Side-chain replacements in an antibody Fv against a cytochrome c domain protein

The target was the Cytochrome C Planctomycete-type domain-containing protein from Betaproteobacteria.

Target sequence: MLKRLTYAAFLAAGAAALAGCSPKNVSYSRDVQPILERYCYECHAPGQRGFEASGFDVTSYEALMKGGKFGPLIKPGDAFTSAFNMLIEGRAHSSIRMPHGREKLTEHEQEVLKAWVGEGAKKN

Starting heavy (HC) and light (LC) chains, each numbered sequentially: VH: QVQLVQSGAEVKKPGSSVKVSCKASGGTFSIAPVSWVRQAPGQGLEWMGGILPIFDMKNYAQKFQGRVTITADESTSTAYMELSSLRSEDTAVYYCARPNTFTDSFALDVWGQGTTVTVSS VL: QSVLTQPPSVSEAPRQRVTISCSGSSSDFETSPVNWYQQLPGKAPKLLIYYNDERSSGVSDRFSGSKSGTSASLAISGLQSEDEADYYCAADLDGSKDTVFGGGTQLTVL

The predicted pose of the binder on its target:
Amino acid sequence: MLKRLTYAAFLAAGAAALAGCSPKNVSYSRDVQPILERYCYECHAPGQRGFEASGFDVTSYEALMKGGKFGPLIKPGDAFTSAFNMLIEGRAHSSIRMPHGREKLTEHEQEVLKAWVGEGAKKN
Amino acid sequence: QVQLVQSGAEVKKPGSSVKVSCKASGGTFSIAPVSWVRQAPGQGLEWMGGILPIFDMKNYAQKFQGRVTITADESTSTAYMELSSLRSEDTAVYYCARPNTFTDSFALDVWGQGTTVTVSS
Amino acid sequence: QSVLTQPPSVSEAPRQRVTISCSGSSSDFETSPVNWYQQLPGKAPKLLIYYNDERSSGVSDRFSGSKSGTSASLAISGLQSEDEADYYCAADLDGSKDTVFGGGTQLTVL
Repeated sequence: MLKRLTYAAFLAAGAAALAGCSPKNVSYSRDVQPILERYCYECHAPGQRGFEASGFDVTSYEALMKGGKFGPLIKPGDAFTSAFNMLIEGRAHSSIRMPHGREKLTEHEQEVLKAWVGEGAKKN
Repeated sequence: QVQLVQSGAEVKKPGSSVKVSCKASGGTFSIAPVSWVRQAPGQGLEWMGGILPIFDMKNYAQKFQGRVTITADESTSTAYMELSSLRSEDTAVYYCARPNTFTDSFALDVWGQGTTVTVSS
Repeated sequence: QSVLTQPPSVSEAPRQRVTISCSGSSSDFETSPVNWYQQLPGKAPKLLIYYNDERSSGVSDRFSGSKSGTSASLAISGLQSEDEADYYCAADLDGSKDTVFGGGTQLTVL
């Protein structure tokens, strides 16, 4: 079981400075896909419990962008209101934070996904 | 323990619309999808569509595309289903239903009592 | 549109065992979990089985589910008169986007 990485203590001391250091020019294949493989594939792939509960398959770009049972979770260009980013960042409701009941993505990994969506969620 | 209470029975004329409400209590409303399922007299269950309230994300069964609108009001913990251009074949009991929890099952564990809609001239 | 097929009716004597089948014609049925619902006369449906074989809370272990390939089954052992009901299978089909119910099976306990 991986240790929890908490950046909250460091952000409390210097939150404004850290908020200004967002990743840029994020690549789906180089930067995003490895994060999805690490945290999401176990549950959000065909035959896995998260896919079966939500219809959300993250194992290809096309399936990722198609979303789940109730439609797309990613709004290209708008990470703030995308359900994908809200769930990963815990901005929706704590009981549905993703990954559910598992290790959180690091602050950096969350910022990578946020930047990728904000740059248009491209297959790059 | 989540409970779903639906609005009362309605008698409607062909060509009109009906809007059925489904009020949730005893649980977190916004994070569980709410489905609408109908049952015509002597017939089986038919899924009409559903909504995930926290993101206002919806899906409608193909048969009802263009006639059904499903909405939710988080401030009142209430989901709504509106069916337009009513025909006699729309005479049915309309149920709302949802899972108990978001992550354990998408199966419909909690059901409202049903709302009878009768369409007659 | 995808269809789930159930026998229209089954009957069996008290204390015996009955199975109710559910089969799907679409290719995505094979990877789609099946749920089972009981509907007593005049009542709303009640979830019995979810994810093919998991019992909902408070459901007797007389009820069990299974799924193999293109077919799912609900088994009811030790039949009681209170088991007389309609039974529906359901699955999310068409890319796991649409919930489809089977036509329902009326169980009579002789």

All structures and binding outcomes here were predicted from modelled interfaces, and none was measured.

1. The first variant changed LC proline 33 to serine, LC aspartate 94 to phenylalanine and LC lysine 97 to arginine. It outperformed the start in silico and became the running best. LC Phe94 lay against target Phe51, Glu52 and Gly55, where aspartate had made no stable contact. LC Ser33 replaced packing against target Glu52 with a hydrogen bond, while LC Arg97 hydrogen-bonded to the target backbone at Lys66 and Gly68 instead of Gly55, Gly67 and Gly68. The aromatic packing plausibly helped, but no replacement was tested alone.

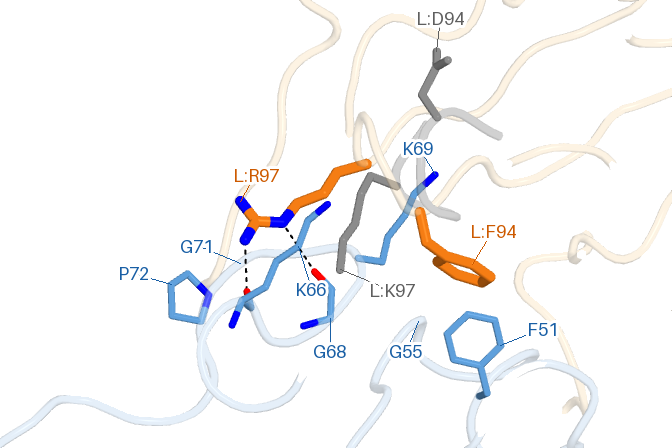
LC lysine 97 to arginine and aspartate 94 to phenylalanine (old side chains gray, new orange), with target Phe51, Lys66 and Gly68 in blue. Only one of the repeated predictions is pictured each time, with dashes for its possible hydrogen bonds; a bond that most other predictions lack is treated as absent in the text.

2. HC threonine 103 to serine was predicted to be neutral and was not kept. Threonine only grazed target Ala53 and serine found no lasting partner, so the lost methyl group probably mattered little.

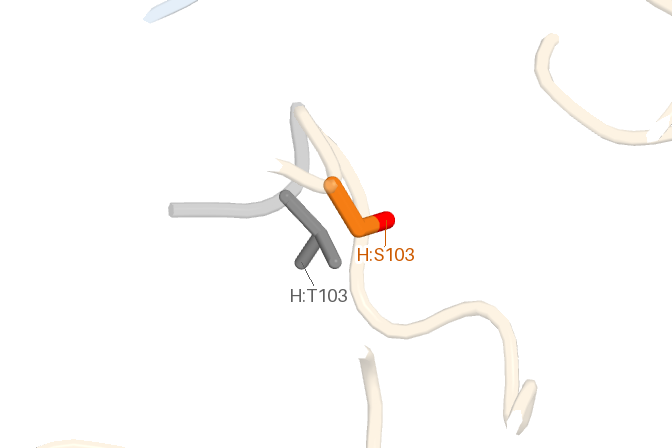
HC threonine 103 to serine, with no target residue near enough to draw.

3. Combining HC proline 33 to valine, LC tyrosine 51 to glutamate and LC threonine 99 to aspartate was computed to be highly unfavorable. HC Val33 still met target Phe70, and LC Asp99 turned a hydrogen bond to target Lys69 into a salt bridge. However, LC Glu51 lost the tyrosine's packing against target Arg49 and Glu52, perhaps repelled by the latter. HC Trp47, HC Leu52 and LC Ser33 also lost contacts.

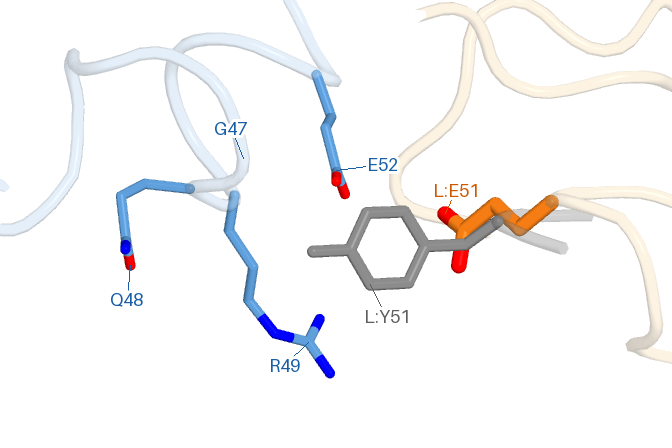
LC tyrosine 51 to glutamate, with target Arg49 and Glu52.

4. HC threonine 28 to isoleucine tied with the running best in silico and was set aside. The larger side chain packed against target His93, which threonine had only brushed, but HC Phe102 parted from target His100.

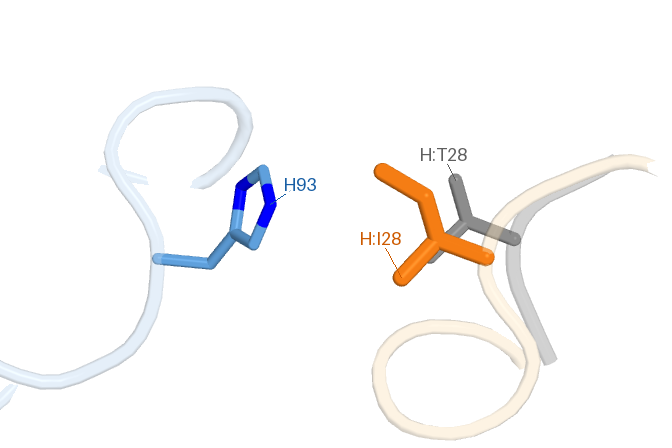
HC threonine 28 to isoleucine, beside target His93.

5. Together, HC phenylalanine 102 to leucine, HC phenylalanine 106 to tyrosine and LC arginine 97 to histidine were predicted to diminish binding. HC Leu102 lost target Ile96 and His100, and HC Tyr106 kept target Ser54 and Phe70 but lost Ala53 and Lys69. LC His97 still hydrogen-bonded to the target backbone. Reduced packing, also seen at HC Trp47 and Met57, may explain the decline.

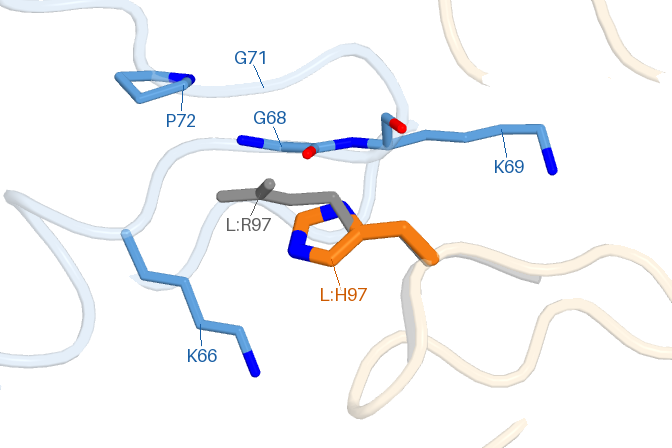
LC arginine 97 to histidine, with target Lys66, Gly68 and Lys69.

6. HC proline 33 to leucine was inferior by the score. Both residues touched target Phe70, but HC Phe102 left target His100 and LC Ser33 lost its hydrogen bond to target Glu52. Proline's rigid ring may have helped position CDR-H1, though the contacts did not establish this.

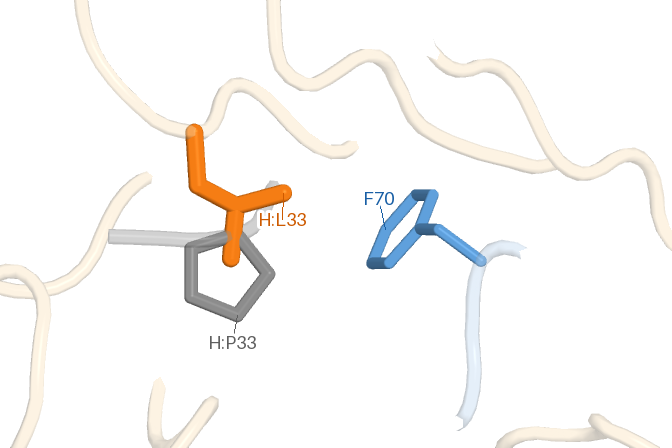
HC proline 33 to leucine, beside target Phe70.

7. HC serine 105 to glycine was predicted to boost binding, giving a new running best. Serine had skimmed target Glu52 and Ala53, glycine skimmed only Ala53, and the LC Ser33 hydrogen bond disappeared. These contacts did not explain the gain; glycine's backbone freedom may have let CDR-H3 settle more comfortably.

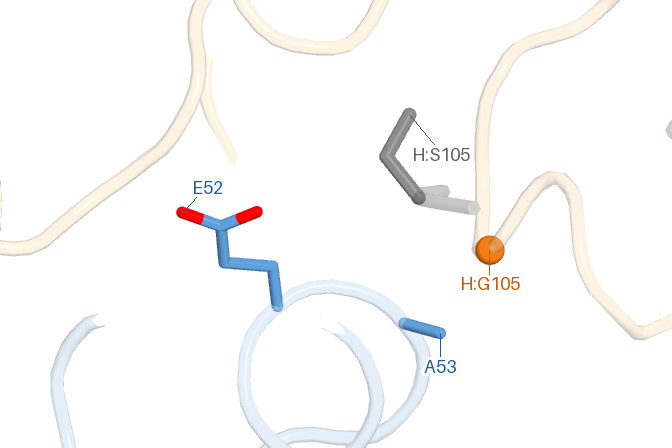
HC serine 105 to glycine, with target Glu52 and Ala53.

8. HC phenylalanine 106 to aspartate was computed to be neutral, and phenylalanine stayed. The ring had covered target Ala53, Ser54, Lys69 and Phe70. Aspartate reached only Lys69 but formed a salt bridge with it, which probably offset the lost packing.

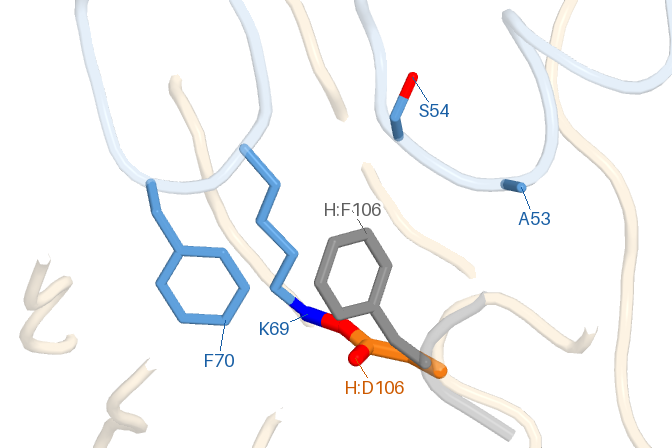
HC phenylalanine 106 to aspartate, with target Ala53, Ser54, Lys69 and Phe70.

9. Changing HC threonine 101 to aspartate left predicted binding about the same and was not adopted. Neither side chain steadily engaged the target, so the new charge had no evident partner there.

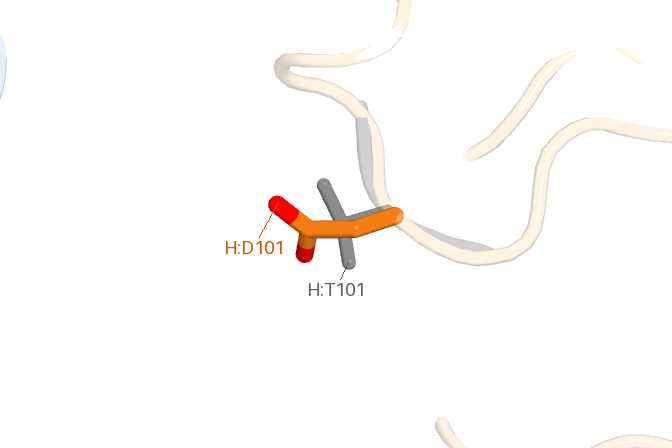
HC threonine 101 to aspartate, with no target residue in drawing range.

10. HC asparagine 59 to tyrosine was equivalent by the score, so the running best stood. Tyrosine preserved packing against target Phe70 but gave up a hydrogen bond to the Lys69 backbone. A new backbone hydrogen bond between LC Arg97 and target Lys69 may have compensated.

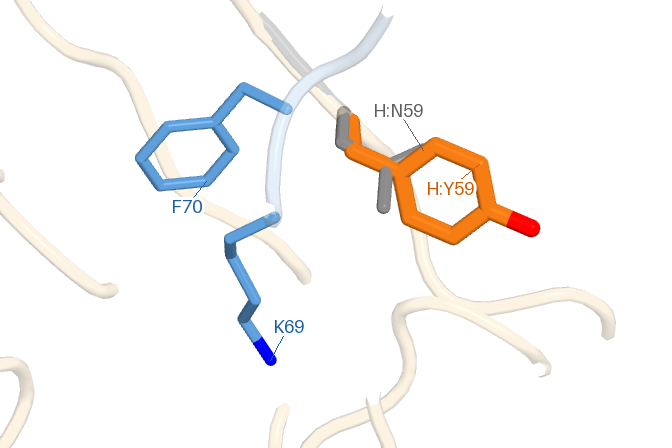
HC asparagine 59 to tyrosine, near target Lys69 and Phe70.

11. A variant with HC methionine 57 to leucine, HC phenylalanine 102 to valine and LC tyrosine 51 to aspartate greatly underperformed in silico. Methionine's packing on target Phe70, Gly71 and Leu73 gave way to glancing contact, as did phenylalanine's on Ile96 and His100. LC Asp51 put negative charge beside target Glu52, and the salt bridge from LC Glu54 to target Arg49 vanished. Both poorer packing and repulsion could have contributed.

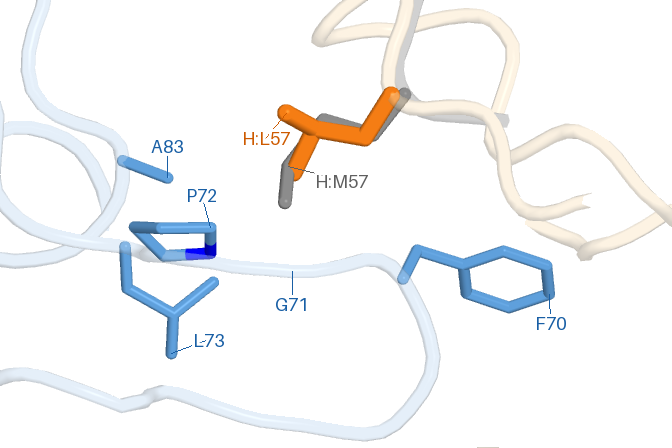
HC methionine 57 to leucine, with target Phe70, Gly71 and Leu73.

12. HC isoleucine 31 to leucine, HC isoleucine 54 to proline and LC aspartate 98 to phenylalanine were jointly predicted to be deleterious. HC Leu31 kept target His93 but lost Ile96, while HC Pro54 lost target Ala92 and hardly reached Ile96. LC Phe98 lacked the earlier backbone hydrogen bond to target Lys69. Any of these losses might have been responsible.

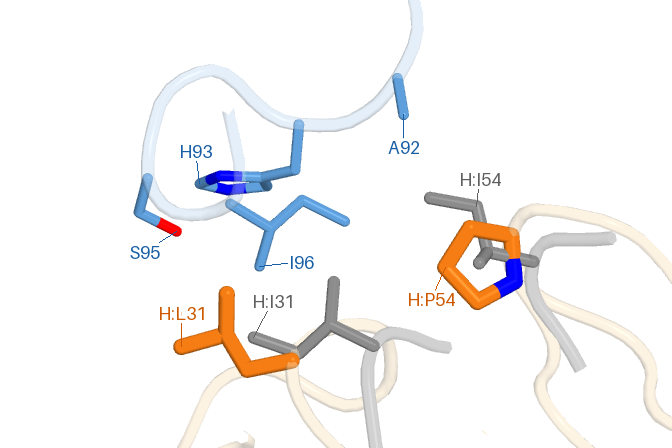
HC isoleucine 31 to leucine and isoleucine 54 to proline, with target Ala92, His93 and Ile96.

13. With HC methionine 57 to serine, LC phenylalanine 94 to arginine and LC arginine 97 to histidine, the design was far inferior by the score. HC Ser57 retained target Phe70 but lost Gly71 and Leu73. LC Arg94 kept target Phe51, trading the ring's other contacts for Pro46 and a salt bridge to Asp57. LC His97 lost the hydrogen bond to the target's Lys66 backbone. The new charge pair apparently could not make up for these losses.

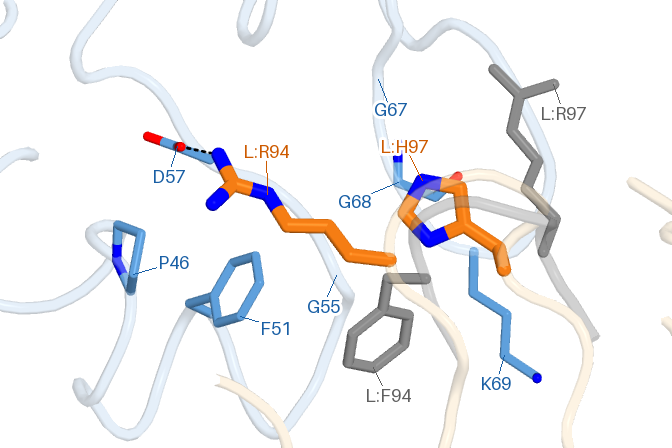
LC arginine 97 to histidine and phenylalanine 94 to arginine, with target Phe51, Asp57 and Lys69.

14. HC isoleucine 31 to phenylalanine made no appreciable difference in silico and was dropped. Either residue rested against target His93 and Ile96, suggesting room for a ring but little reward for it.

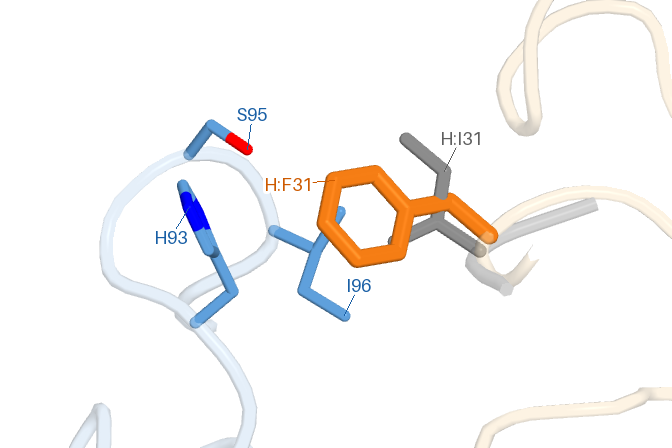
HC isoleucine 31 to phenylalanine, beside target His93 and Ile96.

15. Changing HC isoleucine 31 to leucine, HC phenylalanine 106 to leucine and LC tyrosine 51 to glutamate was computed to be unfavorable. HC Leu31 kept target His93 and Ile96 this time, but HC Leu106 lost target Ser54 and Phe70. LC Glu51 again made no stable contact, and LC Glu54 lost its salt bridge. Every variant with an acid at LC 51 had declined, hinting at a poor match to target Glu52, although other replacements always accompanied it.

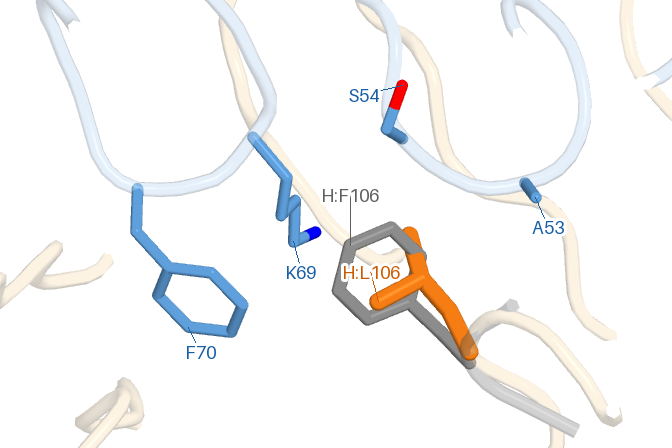
HC phenylalanine 106 to leucine, with target Ala53, Ser54, Lys69 and Phe70.

16. HC proline 33 to arginine, HC phenylalanine 102 to alanine and LC phenylalanine 94 to tryptophan were predicted to diminish binding sharply. The original residues had covered the target around Phe70, Ile96 and Phe51, respectively. The variant could not be placed reliably on the target, so its contacts offered no explanation.

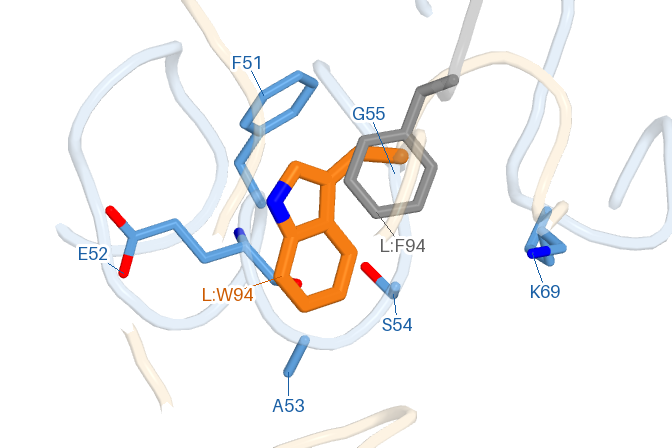
LC phenylalanine 94 to tryptophan, overlaid on the running best's pose, with target Phe51, Glu52 and Lys69.

The overall best was variant 7, which far outperformed the start in silico. It carried LC Ser33, Phe94 and Arg97 from variant 1, plus HC Gly105.

Final sequences: VH: QVQLVQSGAEVKKPGSSVKVSCKASGGTFSIAPVSWVRQAPGQGLEWMGGILPIFDMKNYAQKFQGRVTITADESTSTAYMELSSLRSEDTAVYYCARPNTFTDGFALDVWGQGTTVTVSS VL: QSVLTQPPSVSEAPRQRVTISCSGSSSDFETSSVNWYQQLPGKAPKLLIYYNDERSSGVSDRFSGSKSGTSASLAISGLQSEDEADYYCAADLFGSRDTVFGGGTQLTVL

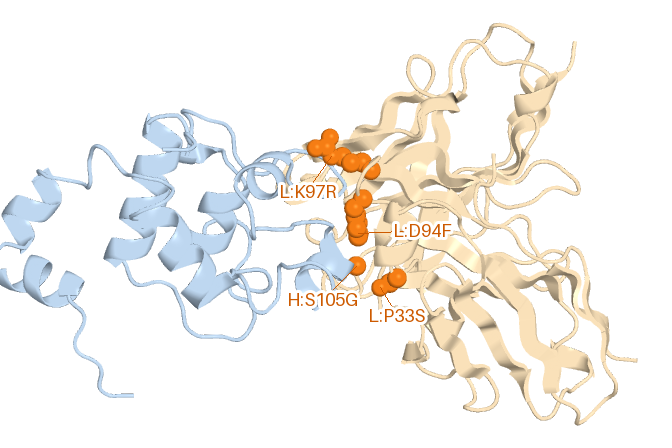
The final complex, with the target pale blue, the binder pale orange and side chains that differ from the start as orange spheres.

The predictions favored broad nonpolar coverage of this target. HC Pro33, Leu52 and Met57 surrounded target Phe70, HC Phe55 covered target Ala83, Met86 and Leu87, and HC Ile31, Ile54 and Phe102 met target Ile96. Aromatic rings at LC 51 and 94 lay along the target stretch from Arg49 to Gly55. Around target Lys69, the favored design added polar partners: a salt bridge from LC Asp92, hydrogen bonds from LC Thr99 and HC Asn59, and LC Arg97 reaching the nearby backbone. HC 106 accepted either phenylalanine or aspartate, and glycine at HC 105 was the only replacement predicted to be beneficial alone.

The predictions disfavored leucine in place of HC Pro33. Less certainly, because these replacements came in combinations, they also argued against acids at LC 51, smaller side chains at HC 102, histidine at LC 97, and replacing HC Met57 or LC Phe94.